A nanobody against a Listeriaceae DUF2922 protein, step by step

The starting design is a nanobody (VHH) that the modelling cannot place with confidence on its target, a DUF2922 domain-containing protein from Listeriaceae. All structures and binding effects described here are computed, not measured.

The target, possibly one domain of the protein: MKLIATVLFDNGTLSKYTCDYTSEESDVLDGVIEVVQDIYQNSGNGFVTIPGGPNEVGTLINVAKTSAITFEVIEEDVNES

The starting nanobody: QVQLQESGGGLVQAGGSLRLSCAASGIALSKFAAAWYRQTPGKQRERIAIIYKDGSTEYVDSVKGRFTISRDDAKNTMYLQMNSLIPEDTAVYYCNLGILGPAVSIEFWGRGTQVTVSS

Co-folded model of the target and the binder:
Amino acid sequence: MKLIATVLFDNGTLSKYTCDYTSEESDVLDGVIEVVQDIYQNSGNGFVTIPGGPNEVGTLINVAKTSAITFEVIEEDVNES
Amino acid sequence: QVQLQESGGGLVQAGGSLRLSCAASGIALSKFAAAWYRQTPGKQRERIAIIYKDGSTEYVDSVKGRFTISRDDAKNTMYLQMNSLIPEDTAVYYCNLGILGPAVSIEFWGRGTQVTVSS
């Protein structure tokens, strides 16, 4: 499966971030969503990290500078050839 | 608004003990796994202990049996008890709160406290 994070920044920029995802991580994802919601509701701060690649250099997203974050879990096609 | 404040660092002789505290404000500690990291100049920051929401703990081998991480969610504070300190434990110690996954994470960091162990 893939996770897609779509981020609308306060300056109007829309960015998409994609990484590998497994269903075993659903509780982690739910927890991250809950904390992001708390940040928005309380005008708080925080950073969401999405992994970058083989060297594990991720992207840090400053939640305080975003207007919206959407997470989607997408199943990949089976029987690819 | 979210602040993590470390305290309890300082200078101690080898064989001595220190207790580090990390007080969280603006966020509920109970929502997170809590961890201690340390860093020496010129090296990468290393996680040395973590305590999960369910109270289970993990340590790196270099501190097992000497360091104990704990949490008090009612006081919104976590702790690191450091016993049998050696000069190699000299570092800046950081507290960290996280919801950590391979795909997505969210974290908060303290500013760090210096621990110096003299021989």
């Amino acid at each position: 499966m893939k996770l897609i994070a779509t981020v609308l920044f306060d300056n109007g920029t829309l960015s998409k971030y994609t990484c590998d995802y497994t269903s075993e991580e659903s509780d982690v994802l739910d927890g991250v969503i809950e904390v992001v919601q708390d940040i928005y509701q309380n005008s708080g701060n925080g950073f969401v990290t999405i992994p970058g690649g083989p060297n594990e250099v991720g992207t840090l997203i400053n939640v305080a500078k975003t207007s919206a974050i959407t997470f989607e879990v997408i199943e990949e096609d089976v029987n690819e050839s | 608004q979210v602040q993590l404040q470390e305290s309890g660092g300082g200078l101690v002789q080898a064989g001595g003990s220190l207790r580090l505290s990390c007080a969280a404000s603006g966020i509920a500690l109970s929502k997170f796994a809590a961890a201690w990291y340390r860093q020496t100049p010129g090296k990468q920051r290393e996680r040395i202990a973590i305590i999960y929401k369910d109270g289970s703990t993990e340590y790196v081998d270099s501190v097992k049996g000497r360091f104990t991480i704990s949490r008090d969610d009612a006081k919104n504070t976590m702790y690191l008890q450091m016993n049998s300190l050696i000069p190699e434990d000299t570092a800046v110690y950081y507290c960290n709160l996280g919801i950590l996954g391979p795909a997505v994470s969210i974290e908060f960091w303290g500013r760090g406290t210096q621990v110096t162990v003299s021989s």

Residues are numbered sequentially along each chain, not by an antibody scheme. Mutations are always in the nanobody, and target residues are marked as such. Each step is made on, and compared with, the baseline, meaning the best design so far.

The first step, Ala103→Pro in CDR3, is expected to enhance affinity. The nanobody now has a defined pose, with the proline against target Leu3 and Tyr21 on the strands and Glu25 and Val28 on the helix. Its rigid, nonpolar ring may steady the loop on this partly hydrophobic patch. This becomes the baseline.

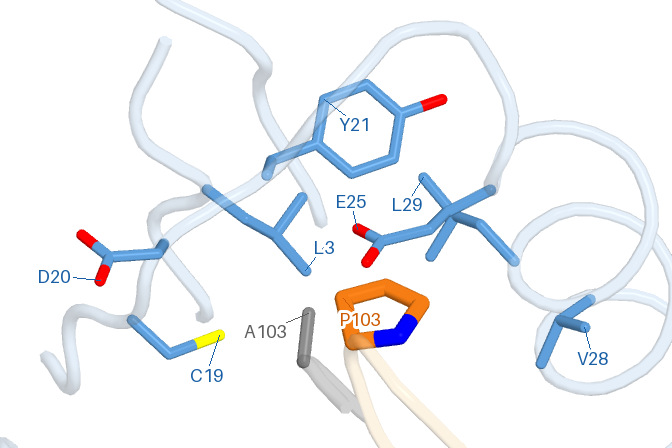
Ala103→Pro near target Leu3, Tyr21, Glu25 and Val28, with the old side chain gray, the new one orange and target residues blue. These views use one predicted model apiece and draw its polar contacts as dashes; the description keeps to bonds found in a majority of the models.

With Ser105→Arg, the modelled interface deteriorates sharply. Ser105 makes a backbone hydrogen bond with target Thr49, on a strand, whereas the variant has no reliable pose. Arginine could make the same bond, so the contacts do not explain why it fares poorly in this loop.

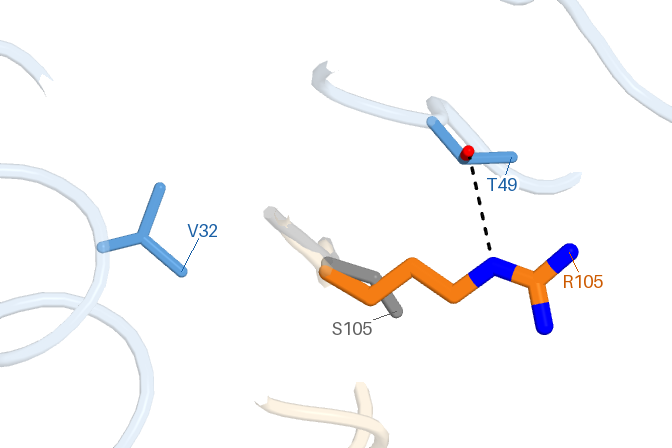
Ser105→Arg with target Val32 and Thr49.

Ile99→Leu + Glu107→Asp, both in CDR3, is expected to reduce affinity. Residue 99 still rests on target Gly31 and Val32, and residue 107 keeps its backbone bond with target Phe47. The losses lie elsewhere: framework Val2's backbone bond with target Ser43, the salt bridge from CDR1 Lys31 to target Asp38, and Val104's packing on target Phe71. Even conservative mutations can apparently shift the whole fit.

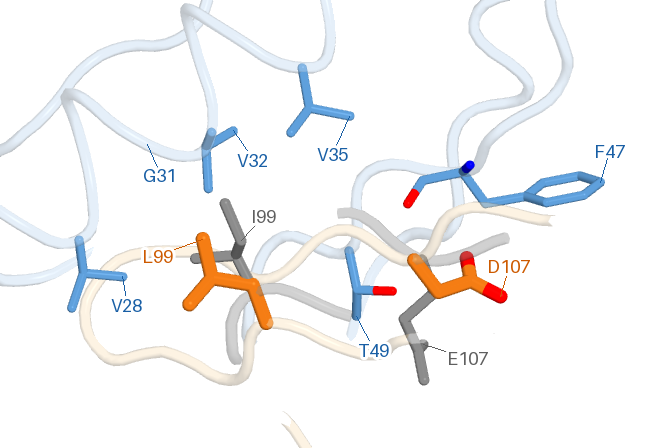
Ile99→Leu + Glu107→Asp with target Gly31, Val32, Phe47 and Thr49.

Ile106→Met + Glu107→Thr brings a large deterioration of the modelled interface. Ile106 sits between the target's helix (Val32, Val35, Ile39) and its strand (Phe47, Val48), and the variant cannot be placed confidently. Flexible methionine may fill this hydrophobic groove less well than branched isoleucine, though the threonine could also be responsible.

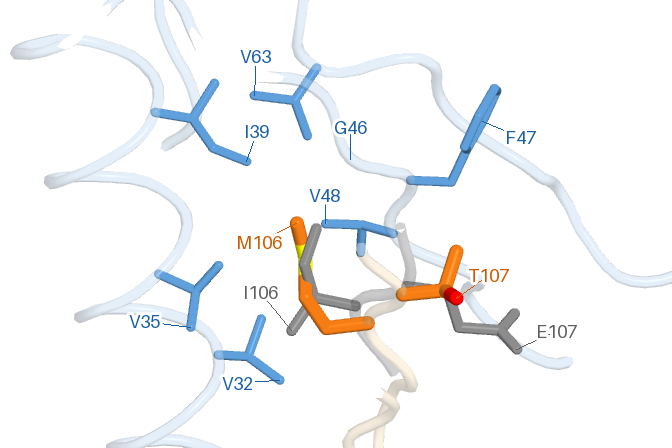
Ile106→Met + Glu107→Thr with target Val32, Val35, Ile39, Phe47 and Val48.

Pro103→Ala + Phe108→Leu is expected to enhance affinity greatly. Ala103 trades proline's packing for backbone hydrogen bonds with target Glu25 and Gly52; unlike proline, it has an amide hydrogen to donate. Leu108, also in CDR3, keeps only target Val35 from phenylalanine's broader footprint. Val104 gains target Leu3, while Lys31 loses its salt bridge to target Asp38.

This new baseline differs from the start only by Leu108, so that mutation is enough to give a defined pose, perhaps because a smaller side chain lets the loop settle.

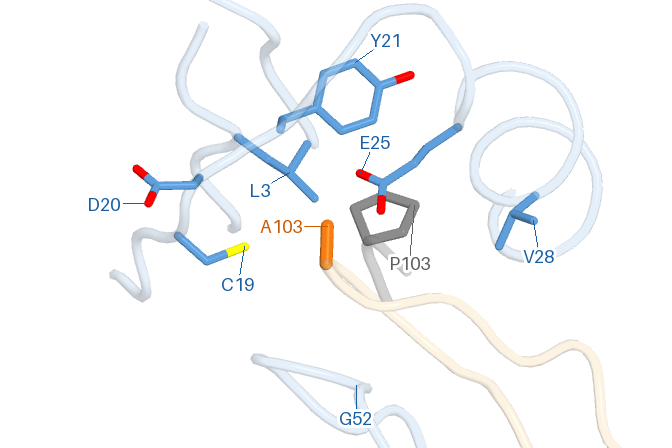
Pro103→Ala with target Leu3, Tyr21, Glu25, Val28 and Gly52.

After Gly101→Asp in CDR3, the modelled interface deteriorates severely. The glycine bonds backbone to backbone with target Gly53, and the aspartate variant has no dependable pose. The loop may need a conformation that glycine adopts easily, or the charge may be unwelcome near target Glu25.

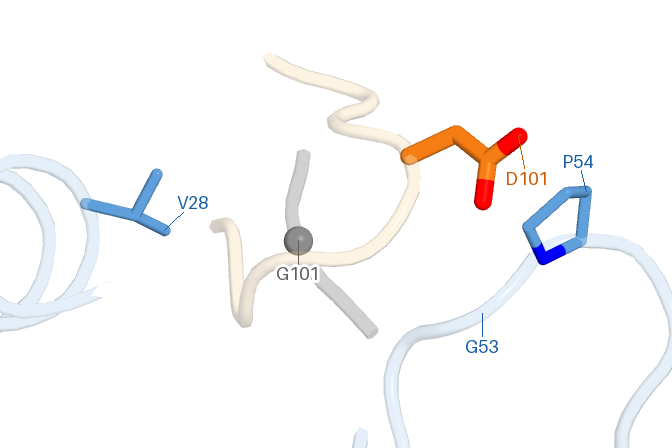
Gly101→Asp, laid onto the earlier design's pose, with target Val28, Gly53 and Pro54.

Gly26→Leu + Lys31→Gly + Ile106→Tyr is expected to reduce affinity greatly. The two CDR1 positions lose their light contacts with target Asp38 and Glu34. Tyr106 reaches target Ile39 and Gly46 and hydrogen-bonds to the backbone of target Asn45, but it leaves target Val48, and Ala103 loses its bond to target Glu25. The ring may be too bulky for the groove, although it is not tested alone.

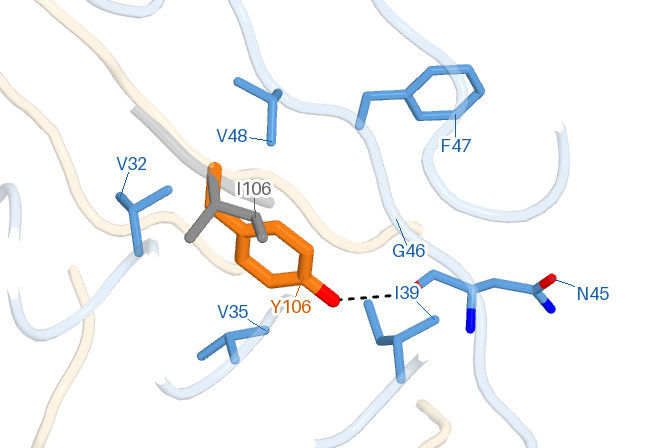
Ile106→Tyr with target Val32, Val35, Ile39, Asn45, Gly46 and Val48.

The modelled interface deteriorates badly with Pro102→Leu + Ala103→Ile + Ser105→His. In the baseline, this stretch of CDR3 hydrogen-bonds to target Glu25, Thr49, Gly52 and Gly53. The variant has no trustworthy pose, perhaps because larger side chains obstruct the close approach these backbone bonds need.

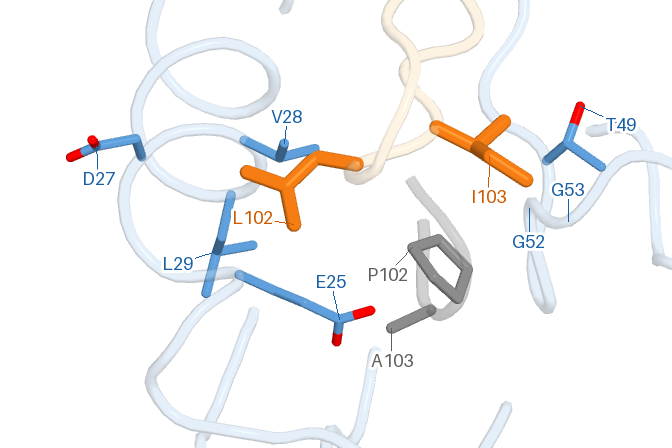
Pro102→Leu and Ala103→Ile, laid onto the earlier design's pose, with target Glu25, Val28, Gly52 and Gly53.

For Ile27→Met + Ala103→Arg + Ser105→Arg, a large reduction in affinity is expected. Met27, in CDR1, only grazes the target helix. Arg103 reaches target Asp20 and Pro51 but gives up alanine's bonds with target Glu25 and Gly52. Arg105 keeps the backbone bond with target Thr49 and loses serine's bond to target Gly52. The new contacts seem a poor exchange for those at the loop tip.

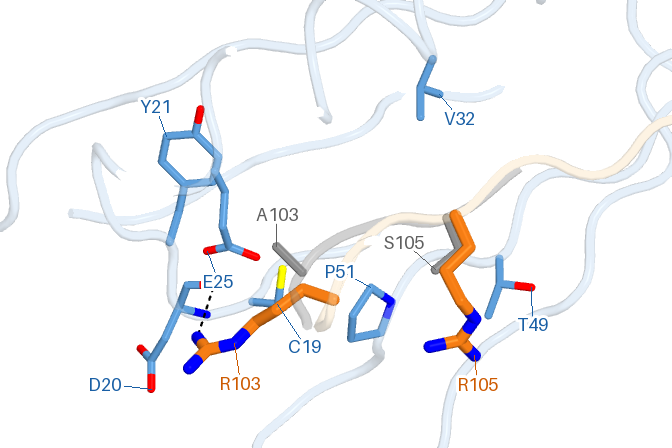
Ala103→Arg + Ser105→Arg with target Asp20, Glu25, Thr49 and Pro51.

Ala103→Val on its own is expected to reduce affinity. Valine leans on target Glu25 and Pro51, but alanine's backbone bonds disappear, and Val104 loses target Leu3. This suggests that even modest extra bulk here displaces the loop tip in this baseline.

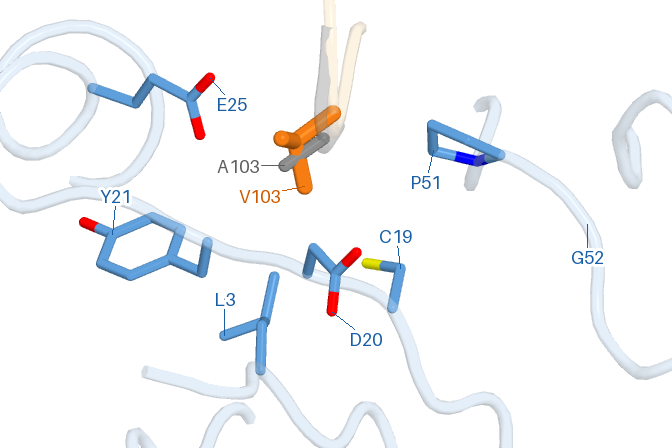
Ala103→Val with target Leu3, Glu25, Pro51 and Gly52.

Val104→Ile + Ile106→Val + Leu108→Phe makes the modelled interface deteriorate greatly. Val104 occupies a pocket of target Leu3, Leu29, Val32, Ile50 and Phe71, with Ile106 and Leu108 further along the helix. All three positions stay hydrophobic, yet no clear pose remains, so shape probably matters as well as chemistry.

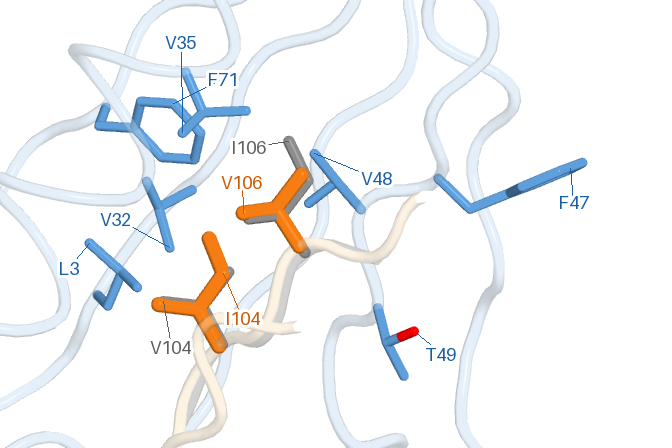
Val104→Ile and Ile106→Val with target Leu3, Val32, Val35, Val48 and Phe71.

With Asp54→Gly + Leu100→Tyr + Ser105→Arg, the modelled interface improves. Residue 54, in CDR2, has no lasting target contact before or after, and residue 100, in CDR3, still only brushes target Val28. Arg105 preserves serine's hydrogen bonds with target Thr49 and Gly52 and adds packing on both.

Removing an aspartate and adding an arginine may also suit this acidic target. But Arg105 fares badly in its earlier settings, so it seems to depend on its neighbours and cannot take sole credit. All three mutations enter the baseline.

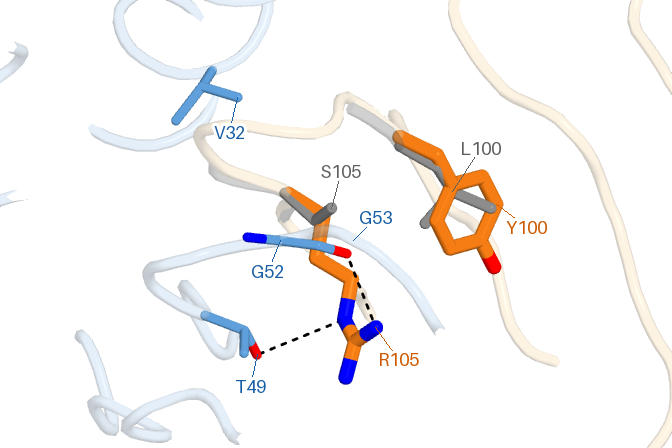
Leu100→Tyr and Ser105→Arg with target Val32, Thr49, Gly52 and Gly53.

Pro102→Phe + Val104→Ile is expected to reduce affinity. Phe102 keeps the backbone bonds with target Gly52 and Gly53, bonds to target Glu25 and meets target Pro54. Ile104 adds target Leu29, Val48 and Phe71 to valine's partners. These richer contacts do not explain the outcome; lost proline rigidity or a crowded pocket might.

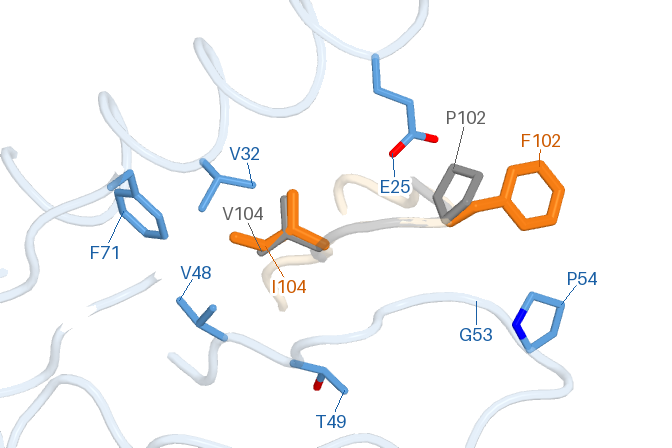
Pro102→Phe + Val104→Ile with target Glu25, Val48, Gly53, Pro54 and Phe71.

The modelled interface deteriorates steeply under Gly26→Glu + Tyr100→Asn + Leu108→Phe. Glu26 loses glycine's faint contact with target Asn42, and Asn100 still skims target Val28. Phe108 presses more firmly on target Val35 and Gly46, while Pro102 loses its bonds with target Gly52 and Gly53, and Val2 swaps target Ser43 for Asn45. Bulk at 108 may unseat the loop tip, though the added negative charge could contribute.

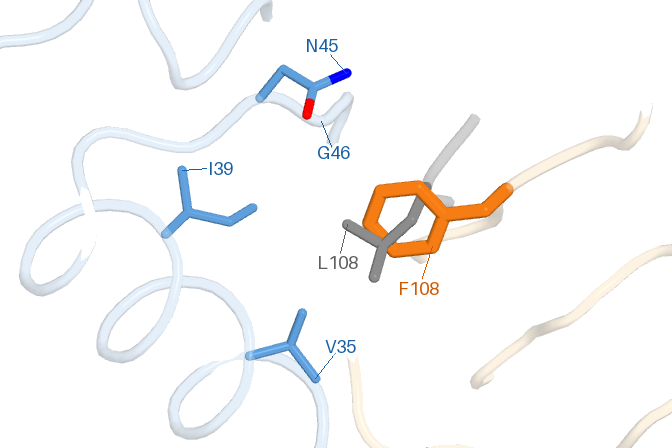
Leu108→Phe with target Val35, Ile39, Asn45 and Gly46.

Val104→Ser is expected to reduce affinity drastically. Valine nestles against target Leu3, Val32 and Ile50, and with serine the nanobody has no settled pose. A small polar side chain would leave this hydrophobic pocket underfilled and bury a hydroxyl, so Val104 looks like an anchor.

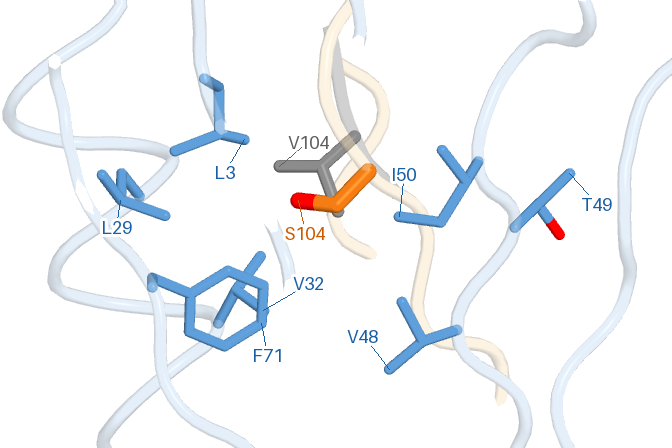
Val104→Ser with target Leu3, Leu29, Val32, Ile50 and Phe71.

A large loss of affinity is expected from Pro102→Ala + Glu107→Val + Leu108→Ile. Val107 keeps the backbone bond with target Phe47, and Ile108 remains in light contact. Ala102 bonds to target Glu25 but loses proline's packing there and its bonds with target Gly52 and Gly53. A looser loop tip is a plausible cause, though no mutation is isolated.

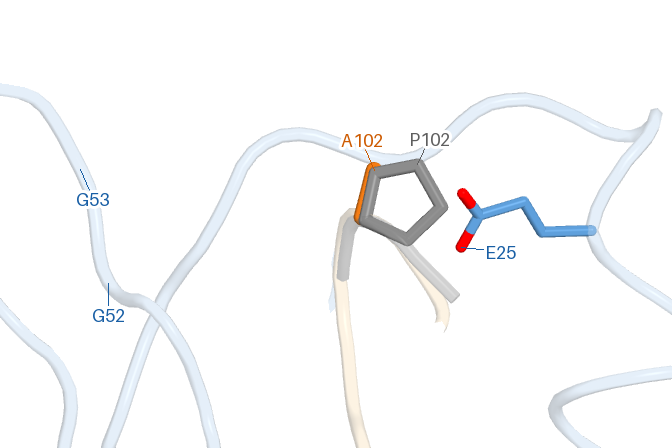
Pro102→Ala with target Glu25, Gly52 and Gly53.

With Gly26→Arg + Gly101→Ser + Leu108→Val, the modelled interface deteriorates heavily. All three original residues touch the target only lightly, yet the variant cannot be placed with confidence. Together with the earlier aspartate result, this fits a need for glycine at 101, although the other mutations may share the cost.

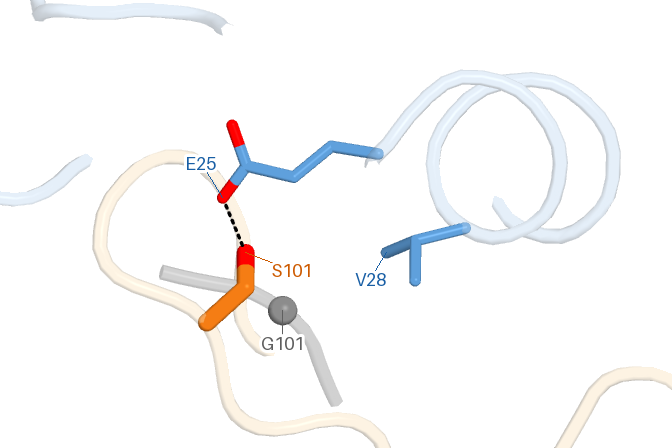
Gly101→Ser with target Glu25 and Val28.

Arg105→Gly is expected to reduce affinity. Backbone bonding with target Thr49 survives, but arginine's packing goes, as do the bonds from Pro102 and Ala103 to the target's Gly52–Gly53 loop. In this baseline, the arginine appears to help hold the tip in place.

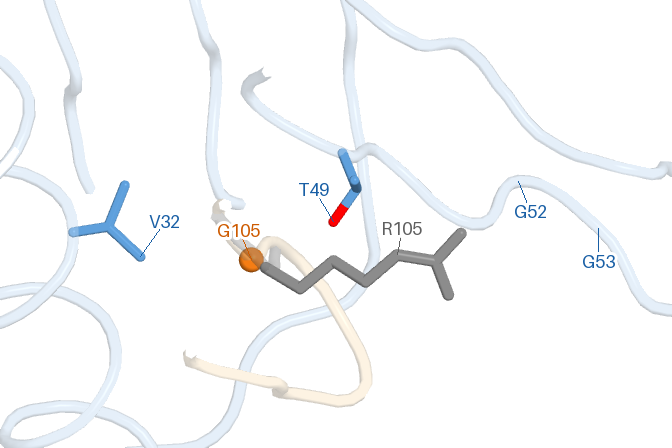
Arg105→Gly with target Val32, Thr49, Gly52 and Gly53.

Tyr100→Val + Val104→Pro causes the modelled interface to deteriorate greatly. Tyr100 has only a glancing contact with target Val28, whereas Val104 fills the hydrophobic pocket, and the variant has no reliable pose. Proline is the likelier cause, since it both reshapes the anchor and constrains the backbone, but the pair is not separated.

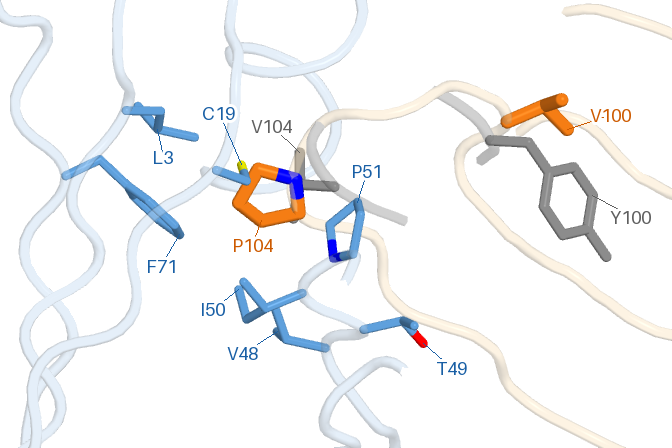
Tyr100→Val + Val104→Pro with target Leu3, Val48, Thr49, Ile50 and Phe71.

The best design overall is the baseline from the twelfth step, carrying Asp54→Gly + Leu100→Tyr + Ser105→Arg + Phe108→Leu. Its modelled interface is confidently placed and greatly improved over the start.

Its sequence: QVQLQESGGGLVQAGGSLRLSCAASGIALSKFAAAWYRQTPGKQRERIAIIYKGGSTEYVDSVKGRFTISRDDAKNTMYLQMNSLIPEDTAVYYCNLGIYGPAVRIELWGRGTQVTVSS

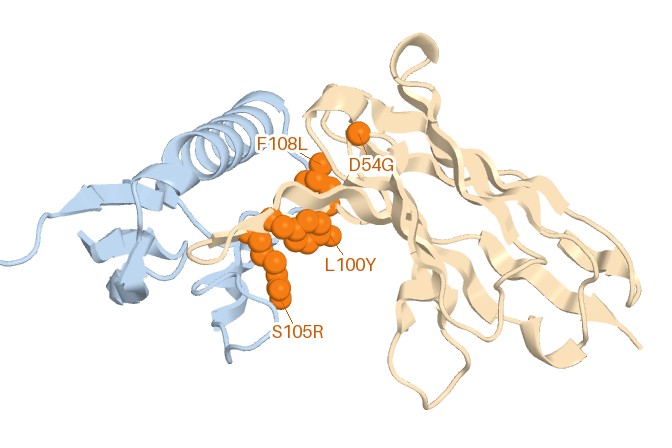
The whole final complex, with the target pale blue, the nanobody pale orange and side chains that differ from the start as orange spheres.

The predictions favor a CDR3 that runs along the target's Phe47–Thr49 strand, pairing through the backbones of residues 105 and 107, while branched hydrophobic side chains fill the groove between strand and helix. Val104 fits against target Leu3, Val32 and Ile50, and Ile106 against target Val32, Val35 and Val48. At the tip, they favor Gly101, Pro102 and a small Ala103, which let the backbone reach target Glu25, Gly52 and Gly53. Leucine is preferred to phenylalanine at 108, and arginine suits 105 in the final setting, though not in every one.

Around this core, Ile99 and Phe32 rest on the target helix, Lys31 forms salt bridges with target Glu34 and Asp38, and framework Val2 and Trp109 meet target Ile39 and Phe47 respectively. The predictions argue against a small polar residue at 104, a side chain at 101, extra bulk at 103, and added contacts that come at the expense of the loop tip's backbone hydrogen bonds.